Q: What are the two sequences?

A: The target is nucleoside diphosphate kinase regulator from Bacteroidota: MRTQLQITNLDYQRLFNLINSVRDTMKDDLHNIETLEQEIDRAKRIEPRKIGPDFVTMNSEVEVIDLASGRVMTFKLVYPQDADFKNNRLSVLSPLGSALIGYREGDEVEFRVPAGTKKVKITRILFQPEAKGEYAL

The starting minibinder, 89 residues long, is: SELEQYLLFDMNERGRELLKIAIRAYLEEGSKEVEDAKRYARRVLDEEGIEDEEEKRELIELFEEIYKYMLNTVKVMPDIVEAFREYLE

Computed backbone of the complex, before any changes:
Amino acid sequence: MRTQLQITNLDYQRLFNLINSVRDTMKDDLHNIETLEQEIDRAKRIEPRKIGPDFVTMNSEVEVIDLASGRVMTFKLVYPQDADFKNNRLSVLSPLGSALIGYREGDEVEFRVPAGTKKVKITRILFQPEAKGEYAL
Amino acid sequence: SELEQYLLFDMNERGRELLKIAIRAYLEEGSKEVEDAKRYARRVLDEEGIEDEEEKRELIELFEEIYKYMLNTVKVMPDIVEAFREYLE
Repeated sequence: MRTQLQITNLDYQRLFNLINSVRDTMKDDLHNIETLEQEIDRAKRIEPRKIGPDFVTMNSEVEVIDLASGRVMTFKLVYPQDADFKNNRLSVLSPLGSALIGYREGDEVEFRVPAGTKKVKITRILFQPEAKGEYAL
Repeated sequence: SELEQYLLFDMNERGRELLKIAIRAYLEEGSKEVEDAKRYARRVLDEEGIEDEEEKRELIELFEEIYKYMLNTVKVMPDIVEAFREYLE
């Protein structure tokens, strides 16, 4: 099912600033960053208190399934300074991370990988800060 | 491996071989620029005996995609480099 992207006003502000701060240093891999910028610009901006609990927000813990392999992954979607490969904290600037922000539980998303595209499904949001009253994370 | 899972890297054996070449280019040759890494990859493919120039060109194009993808990942998650050495072993 298609879902209109929703991004909290706080996440929008932080993502906008992040994208602008890294633009020059990531110019060789701009495709997913340009896509992310376009998506957050088009997204419905919503107050943190009003976003539904089934949308992926920053610092949400998300379960996805790779539709080709059936592999299940669980990670926390974080800003780059909090990224941590060993502890399953996925940067929002990564191809997978940038494809997930603002999408809804049950959505399928695609992103570019070498030699093609990958398609994953958001199966569960295990934790969303806003659903637990954490509006400033 | 965990590296392949994180990268969602499920290419065939040739793709995995190119990923190893990319990791070596980054770690051992210090190749931060794509063109330096491509020159390294070309040497490795020559040593493997790949004679068909069109096949070699296609492999280098795929290598470039893999290398850029790897570099992007390093830029956004620098500690993933710790997994690079494990992948080569």

Q: Where does it sit?

A: Across three target regions: a hydrophobic patch of M73, P95, L96, F111, V113 and P114, a loop bearing F85, and a loop from M26 to D29. All structures and binding effects here are computed, not measured. Mutations are always in the binder, and the residues they touch are the target's. Each mutant is compared with the reference, the best design so far.

Q: Take L to M at position 8, M to F at 77 and A to L at 83. L8 lies against M73, L96, F111 and K118, and the other two contact F85. Does this strengthen or weaken the complex?

A: Weakens it, by prediction. The mutant finds no reliable placement, so contacts cannot explain why.

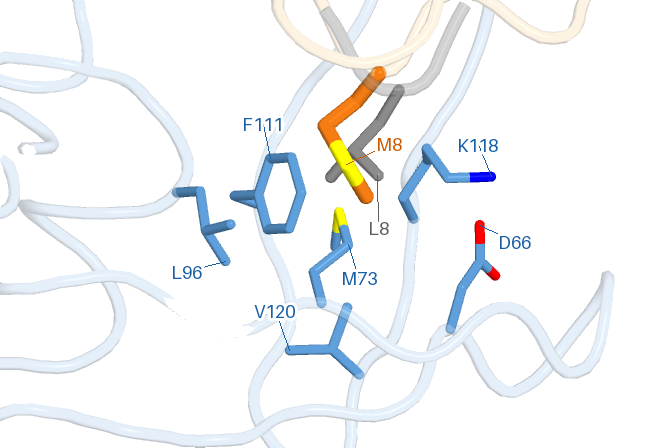
L to M at 8, beside target M73, L96 and F111, with the old side chain gray, the new orange and the target blue. Throughout, dashed lines are the polar contacts of just the one model drawn; the description keeps to bonds found in a majority of the models.

Q: Is binding better or worse with L to I at 8, N to T at 72 and V to I at 76? N72 touches D29, and V76 touches M26, L93 and S94.

A: Most likely neither. I8 keeps the hydrophobic contacts, T72 hydrogen-bonds to D29, and I76 retains only L93. Small gains and losses may cancel.

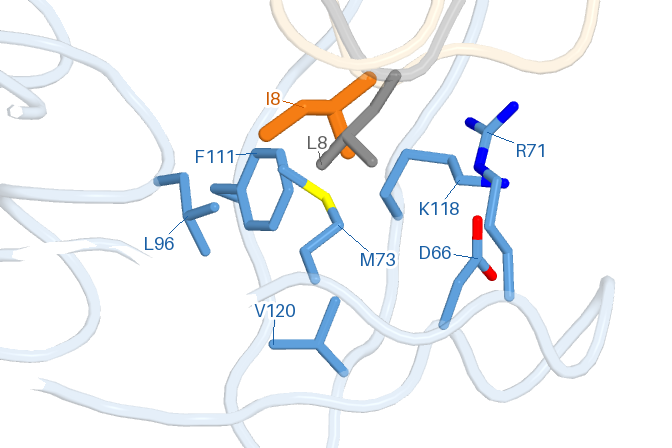
L to I at 8, beside target M73, L96 and F111.

Q: Is complex formation favoured or disfavoured by Q to A at 5, against R71, and M to L at 11, which grazes P114 and A115?

A: Neither; predicted formation is about the same. A5 still reaches R71 and L11 makes no lasting contact, suggesting neither original side chain contributes much.

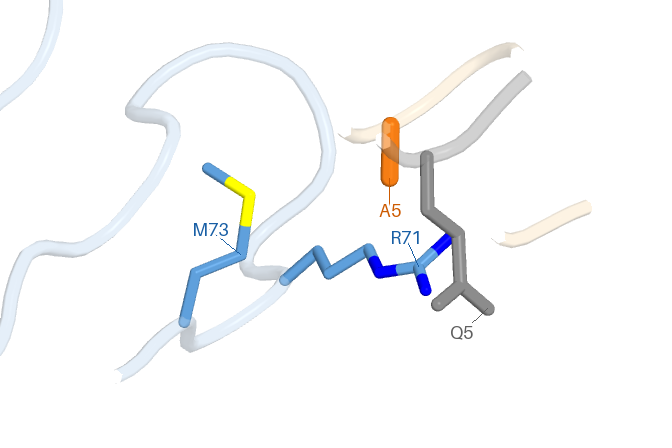
Q to A at 5, beside target R71 and M73.

Q: Do E to R at 2 and D to S at 79 strengthen or weaken the complex? E2 brushes F85, while D79 hydrogen-bonds to its backbone and sits near D84.

A: They are predicted to strengthen it, making this the reference. R2 lies against F85 and hydrogen-bonds to its backbone and N88. S79 keeps its backbone bond without placing a negative charge beside D84. Either could account for the gain.

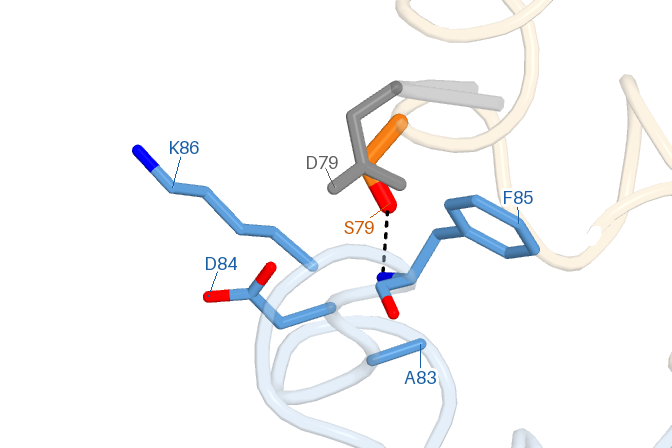
D to S at 79, beside target D84 and F85.

Q: Better or worse with L to F at 8, on M73, L96 and F111, and S to I at 31, away from the target?

A: Better, most likely, and both carry forward. F8 also reaches D66, K118 and V120, while I31 stays clear. The larger ring plausibly fills the patch more fully.

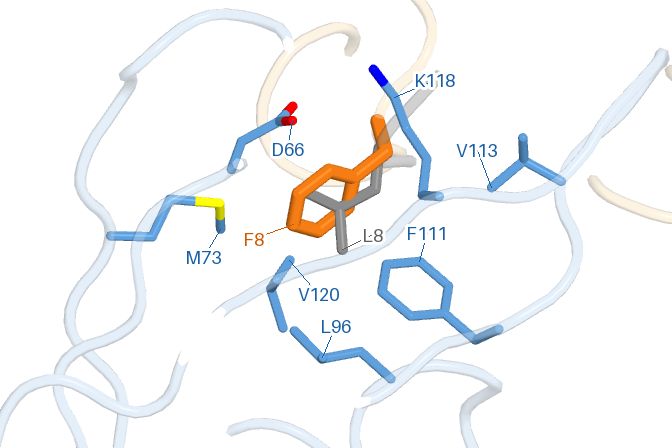
L to F at 8, beside target M73, L96, F111 and V120.

Q: Is the complex favoured by N to T at 72, next to D29, and S to F at 79, bonded to F85's backbone?

A: Disfavoured, in the prediction. T72 hardly reaches D29, and F79 rests against A83, D84 and F85 without the hydrogen bond. Bulk may be a poor substitute for it.

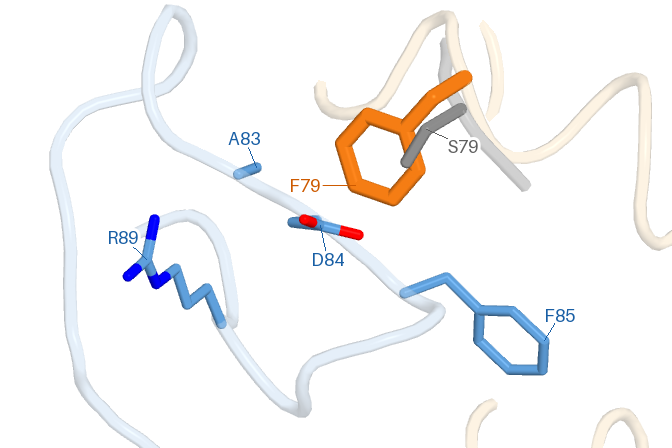
S to F at 79, beside target A83, D84 and F85.

Q: Stronger or weaker with Y to L at 69, on V113 and P114, and I to F at 80, on F85?

A: Much weaker, as modelled. F80 still meets F85, though binder M77 no longer does. L69 touches P95 and P114 but loses V113, perhaps lacking the ring's reach.

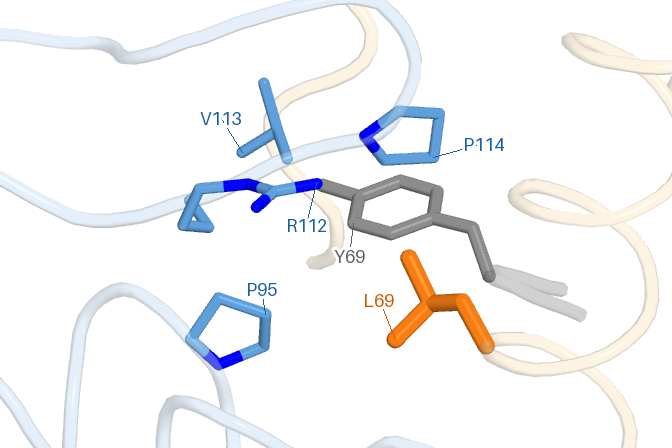
Y to L at 69, beside target P95, V113 and P114.

Q: Better or worse with R to H at 2, Y to R at 69 and I to Q at 80? R2 and I80 hold the F85 loop, and Y69 covers V113 and P114.

A: Far worse, most likely. The binder shifts. R69 trades both contacts for P95 and a salt bridge with D29, H2 loses its bonds to K86 and N88, and Q80 gains backbone bonds. New polar contacts apparently cannot repay the losses.

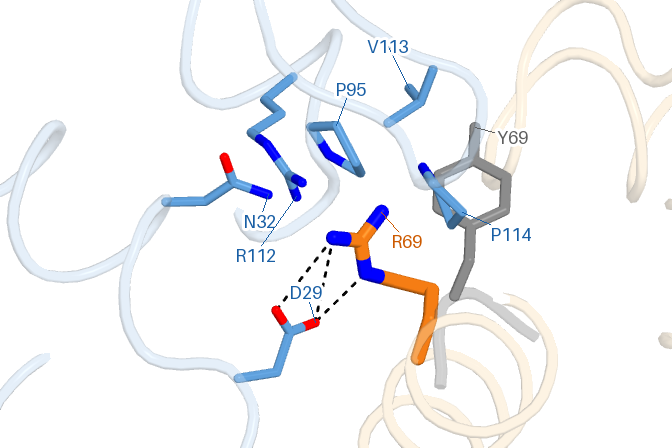
Y to R at 69, beside target D29, P95 and P114.

Q: Is the complex favoured by E to S at 65 and Y to F at 69? E65 touches P114 and bonds to A115's backbone, and Y69 covers V113 and P114.

A: It is predicted to be disfavoured. F69 keeps those contacts and adds P95, but S65 loses the bond and scarcely reaches P114. That loss or the missing tyrosine hydroxyl could be responsible.

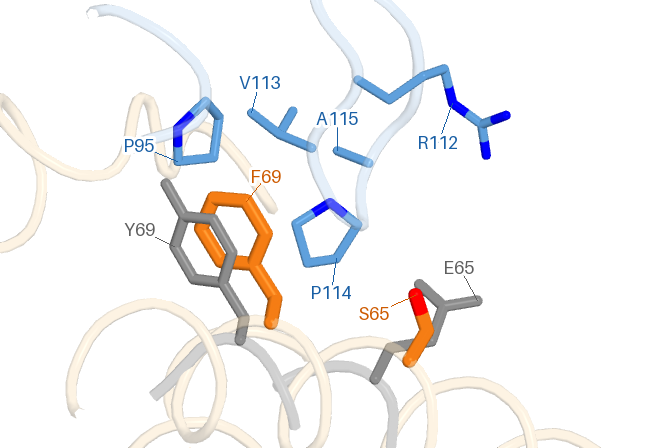
Y to F at 69 and E to S at 65, beside target V113, P114 and A115.

Q: Stronger or weaker with F to L at 8, V to A at 76 and I to V at 80? They contact the F111 patch, the area around M26 and L93, and F85, respectively.

A: Neither, by prediction. L8 covers less, A76 loses M26, and V80 keeps F85. New binder contacts with D29, L30 and N32 may compensate, and phenylalanine at 8 looks dispensable here.

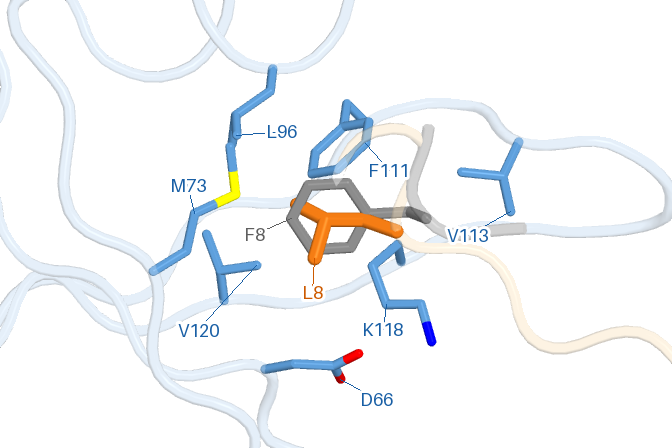
F to L at 8, beside target M73, L96 and F111.

Q: Better or worse with G to Q at 15 and T to V at 73, both without stable contacts, plus I to V at 80, on F85?

A: Better, most likely, so this becomes the reference. Q15 skims P114 and A115, V73 stays clear, and V80 keeps F85. Binder Y6 gains M73, T74 and F75, while F8 leaves M73, L96 and F111. The first helix seems to resettle, but no single mutation can be credited.

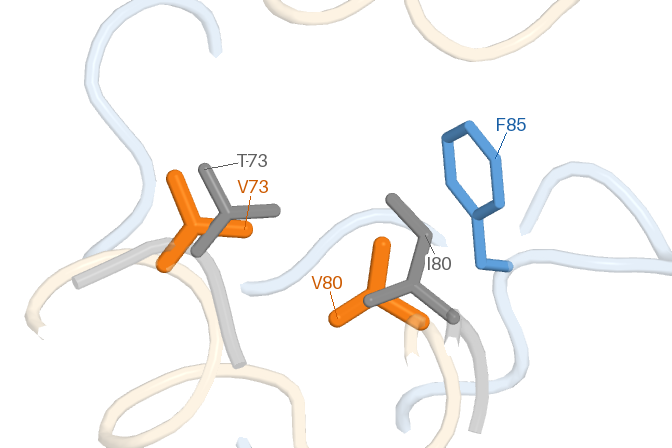
I to V at 80 and T to V at 73, with target F85.

Q: Is the complex favoured by Q to I at 5, grazing V72 and M73, and Y to L at 69, on P95, V113 and P114?

A: Strongly disfavoured, as computed. I5 meets R71 and M73, but L69 again misses V113. The repeat points toward tyrosine mattering here.

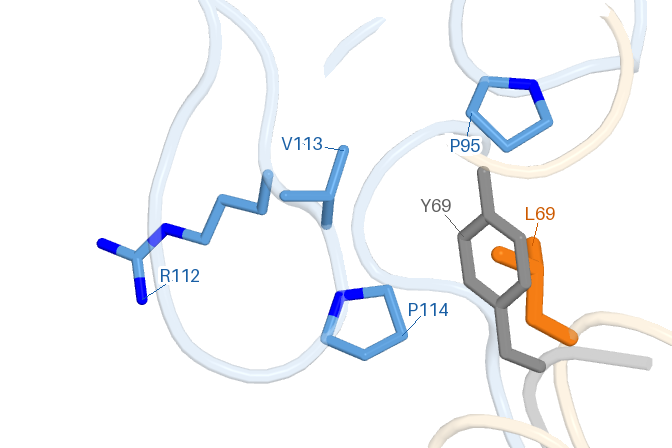
Y to L at 69, beside target P95, V113 and P114.

Q: Stronger or weaker with L to Y at 7, on F85, and D to Y at 10, near D66 and salt-bridged to K118?

A: Much weaker, by prediction. Y7 adds L90, but binder Y6 loses F85, binder M77 loses L90, and Y10 forfeits the salt bridge. Crowding and lost charge pairing are both plausible.

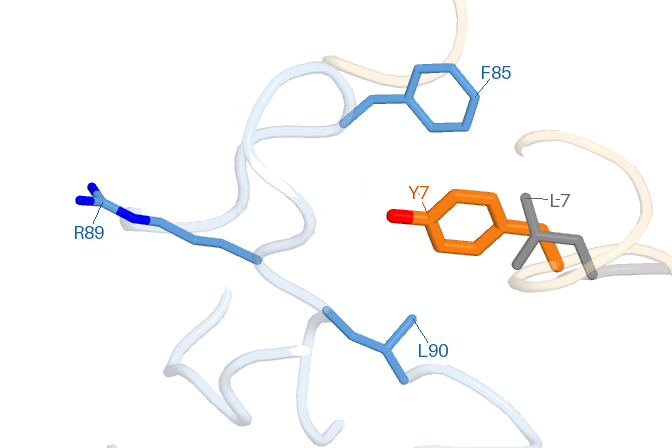
L to Y at 7, beside target F85, R89 and L90.

Q: Better or worse with L to M at 3, on F85, and F to M at 8, now on P114?

A: Far worse, most likely. M8 returns to M73, L96 and F111, but M3 only brushes F85 and binder L7 loses it. The hold on that ring probably suffers.

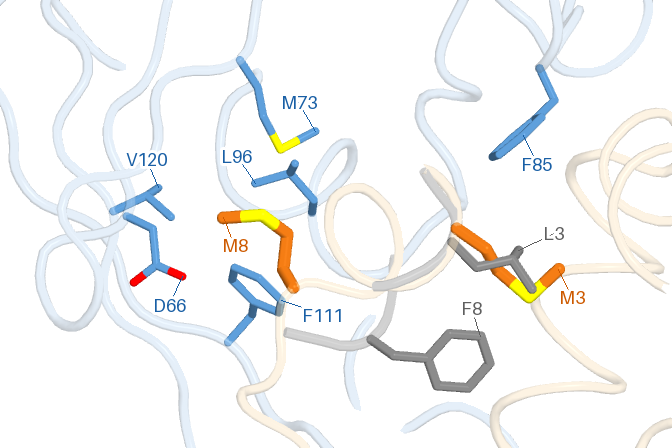
F to M at 8 and L to M at 3, with the old binder overlaid on the new pose, beside target M73, F85 and F111.

Q: Is the complex favoured by Q to L at 5, Q to V at 15 and Y to W at 69? The glutamines graze M73 and P114, respectively, and Y69 spans P95, V113 and P114.

A: Strongly disfavoured, in the prediction. L5 meets R71 and M73, V15 loses touch, and W69 misses V113. Shape may matter more than ring size.

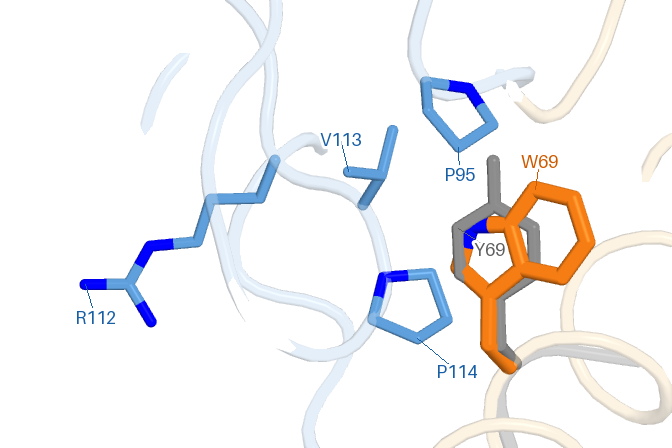
Y to W at 69, beside target P95, V113 and P114.

Q: Stronger or weaker with R to F at 2, bonded to F85 and N88, and L to Y at 7, on F85?

A: Much weaker, as modelled. F2 touches both but cannot supply arginine's hydrogen bonds, and Y7 leaves F85 for L90 and S94. Both changes probably loosen the grip on this loop.

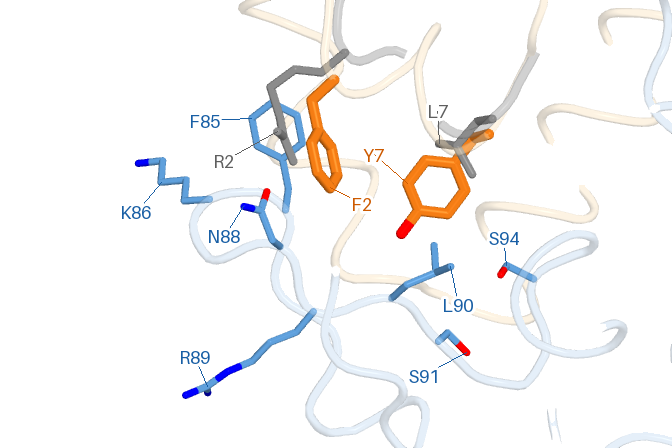
R to F at 2 and L to Y at 7, beside target F85, N88 and L90.

Q: Better or worse with E to L at 48 and K to R at 56, neither in contact with the target?

A: Better, most likely, giving a new reference. Both remain clear, while binder K68 gains a salt bridge with D28 and binder N72 bonds to its backbone. Any effect is presumably indirect.

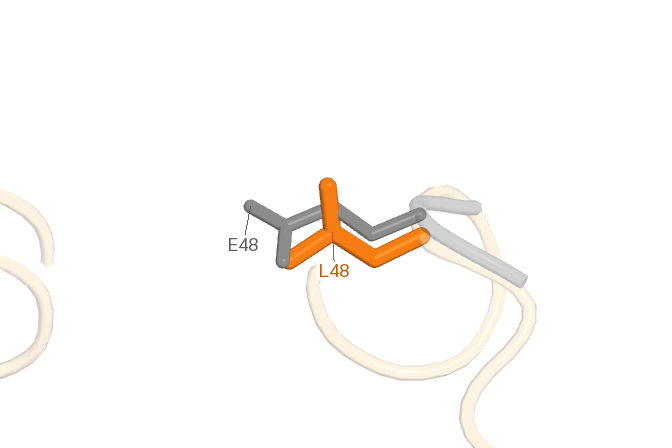
E to L at 48, with no target residue close enough to draw.

Q: Is the complex favoured by R to Q at 2, on F85, K86 and N88, and M to Y at 77, on A83, F85, L90 and S91?

A: Disfavoured, by prediction. Q2 keeps the hydrogen bonds but loses K86, and Y77 adds S94 and a bond to R89's backbone. Binder K68 loses its salt bridge, so local gains may cost contacts elsewhere.

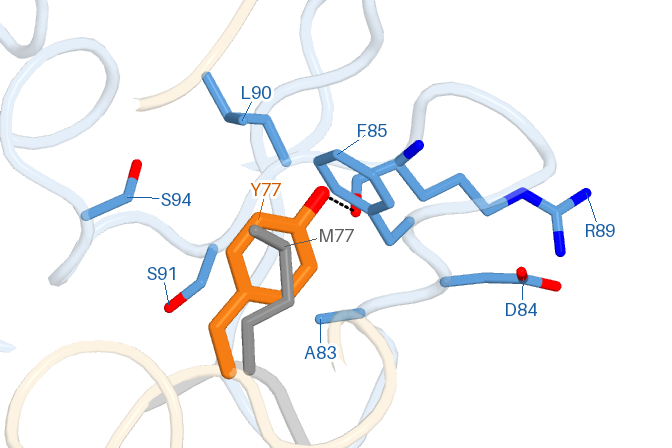
M to Y at 77, beside target F85, R89 and L90.

Q: Stronger or weaker with L to F at 3 and L to I at 7, both on F85?

A: Neither, as computed, so the reference stays. Both still touch F85, which seems to tolerate these hydrophobic swaps.

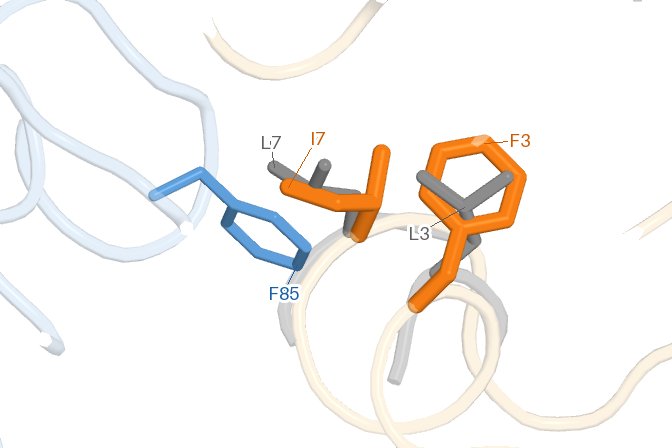
L to I at 7 and L to F at 3, beside target F85.

Q: Which design is best overall?

A: The one carrying R2, F8, Q15, I31, L48, R56, V73, S79 and V80. It is predicted to bind far better than the start, with a confidently modelled interface: SRLEQYLFFDMNERQRELLKIAIRAYLEEGIKEVEDAKRYARRVLDELGIEDEEERRELIELFEEIYKYMLNVVKVMPSVVEAFREYLE

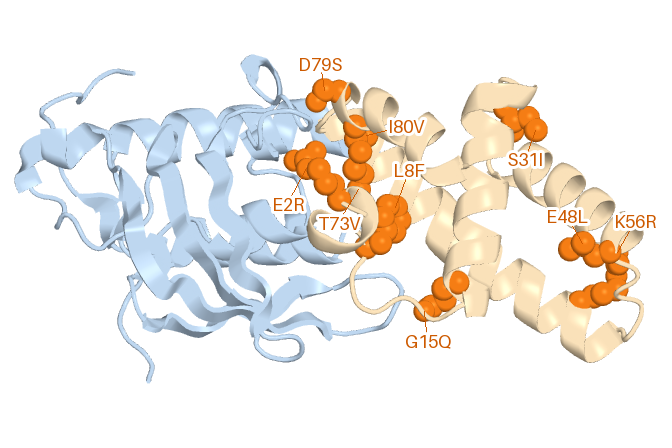
The final complex, with the target pale blue, the binder pale orange and the changed side chains as orange spheres.

Q: What does this target want from a binder?

A: The predictions favour surrounding target F85 with hydrophobic side chains at binder positions 3, 6, 7, 77 and 80, with R2 and a small, uncharged S79 hydrogen-bonding to its backbone. On the hydrophobic patch they favour binder Y69 across P95, V113 and P114, with F8 on P114 and F9 on M73 and F111. At the edges, binder D10 pairs with target K118, and binder K68 and N72 hold target K27 and D28.

They argue against replacing binder Y69 or R2, putting tyrosine at 7, or putting an aromatic ring at 77 or 79. Those mutations always come with others, so their individual effects remain inferences.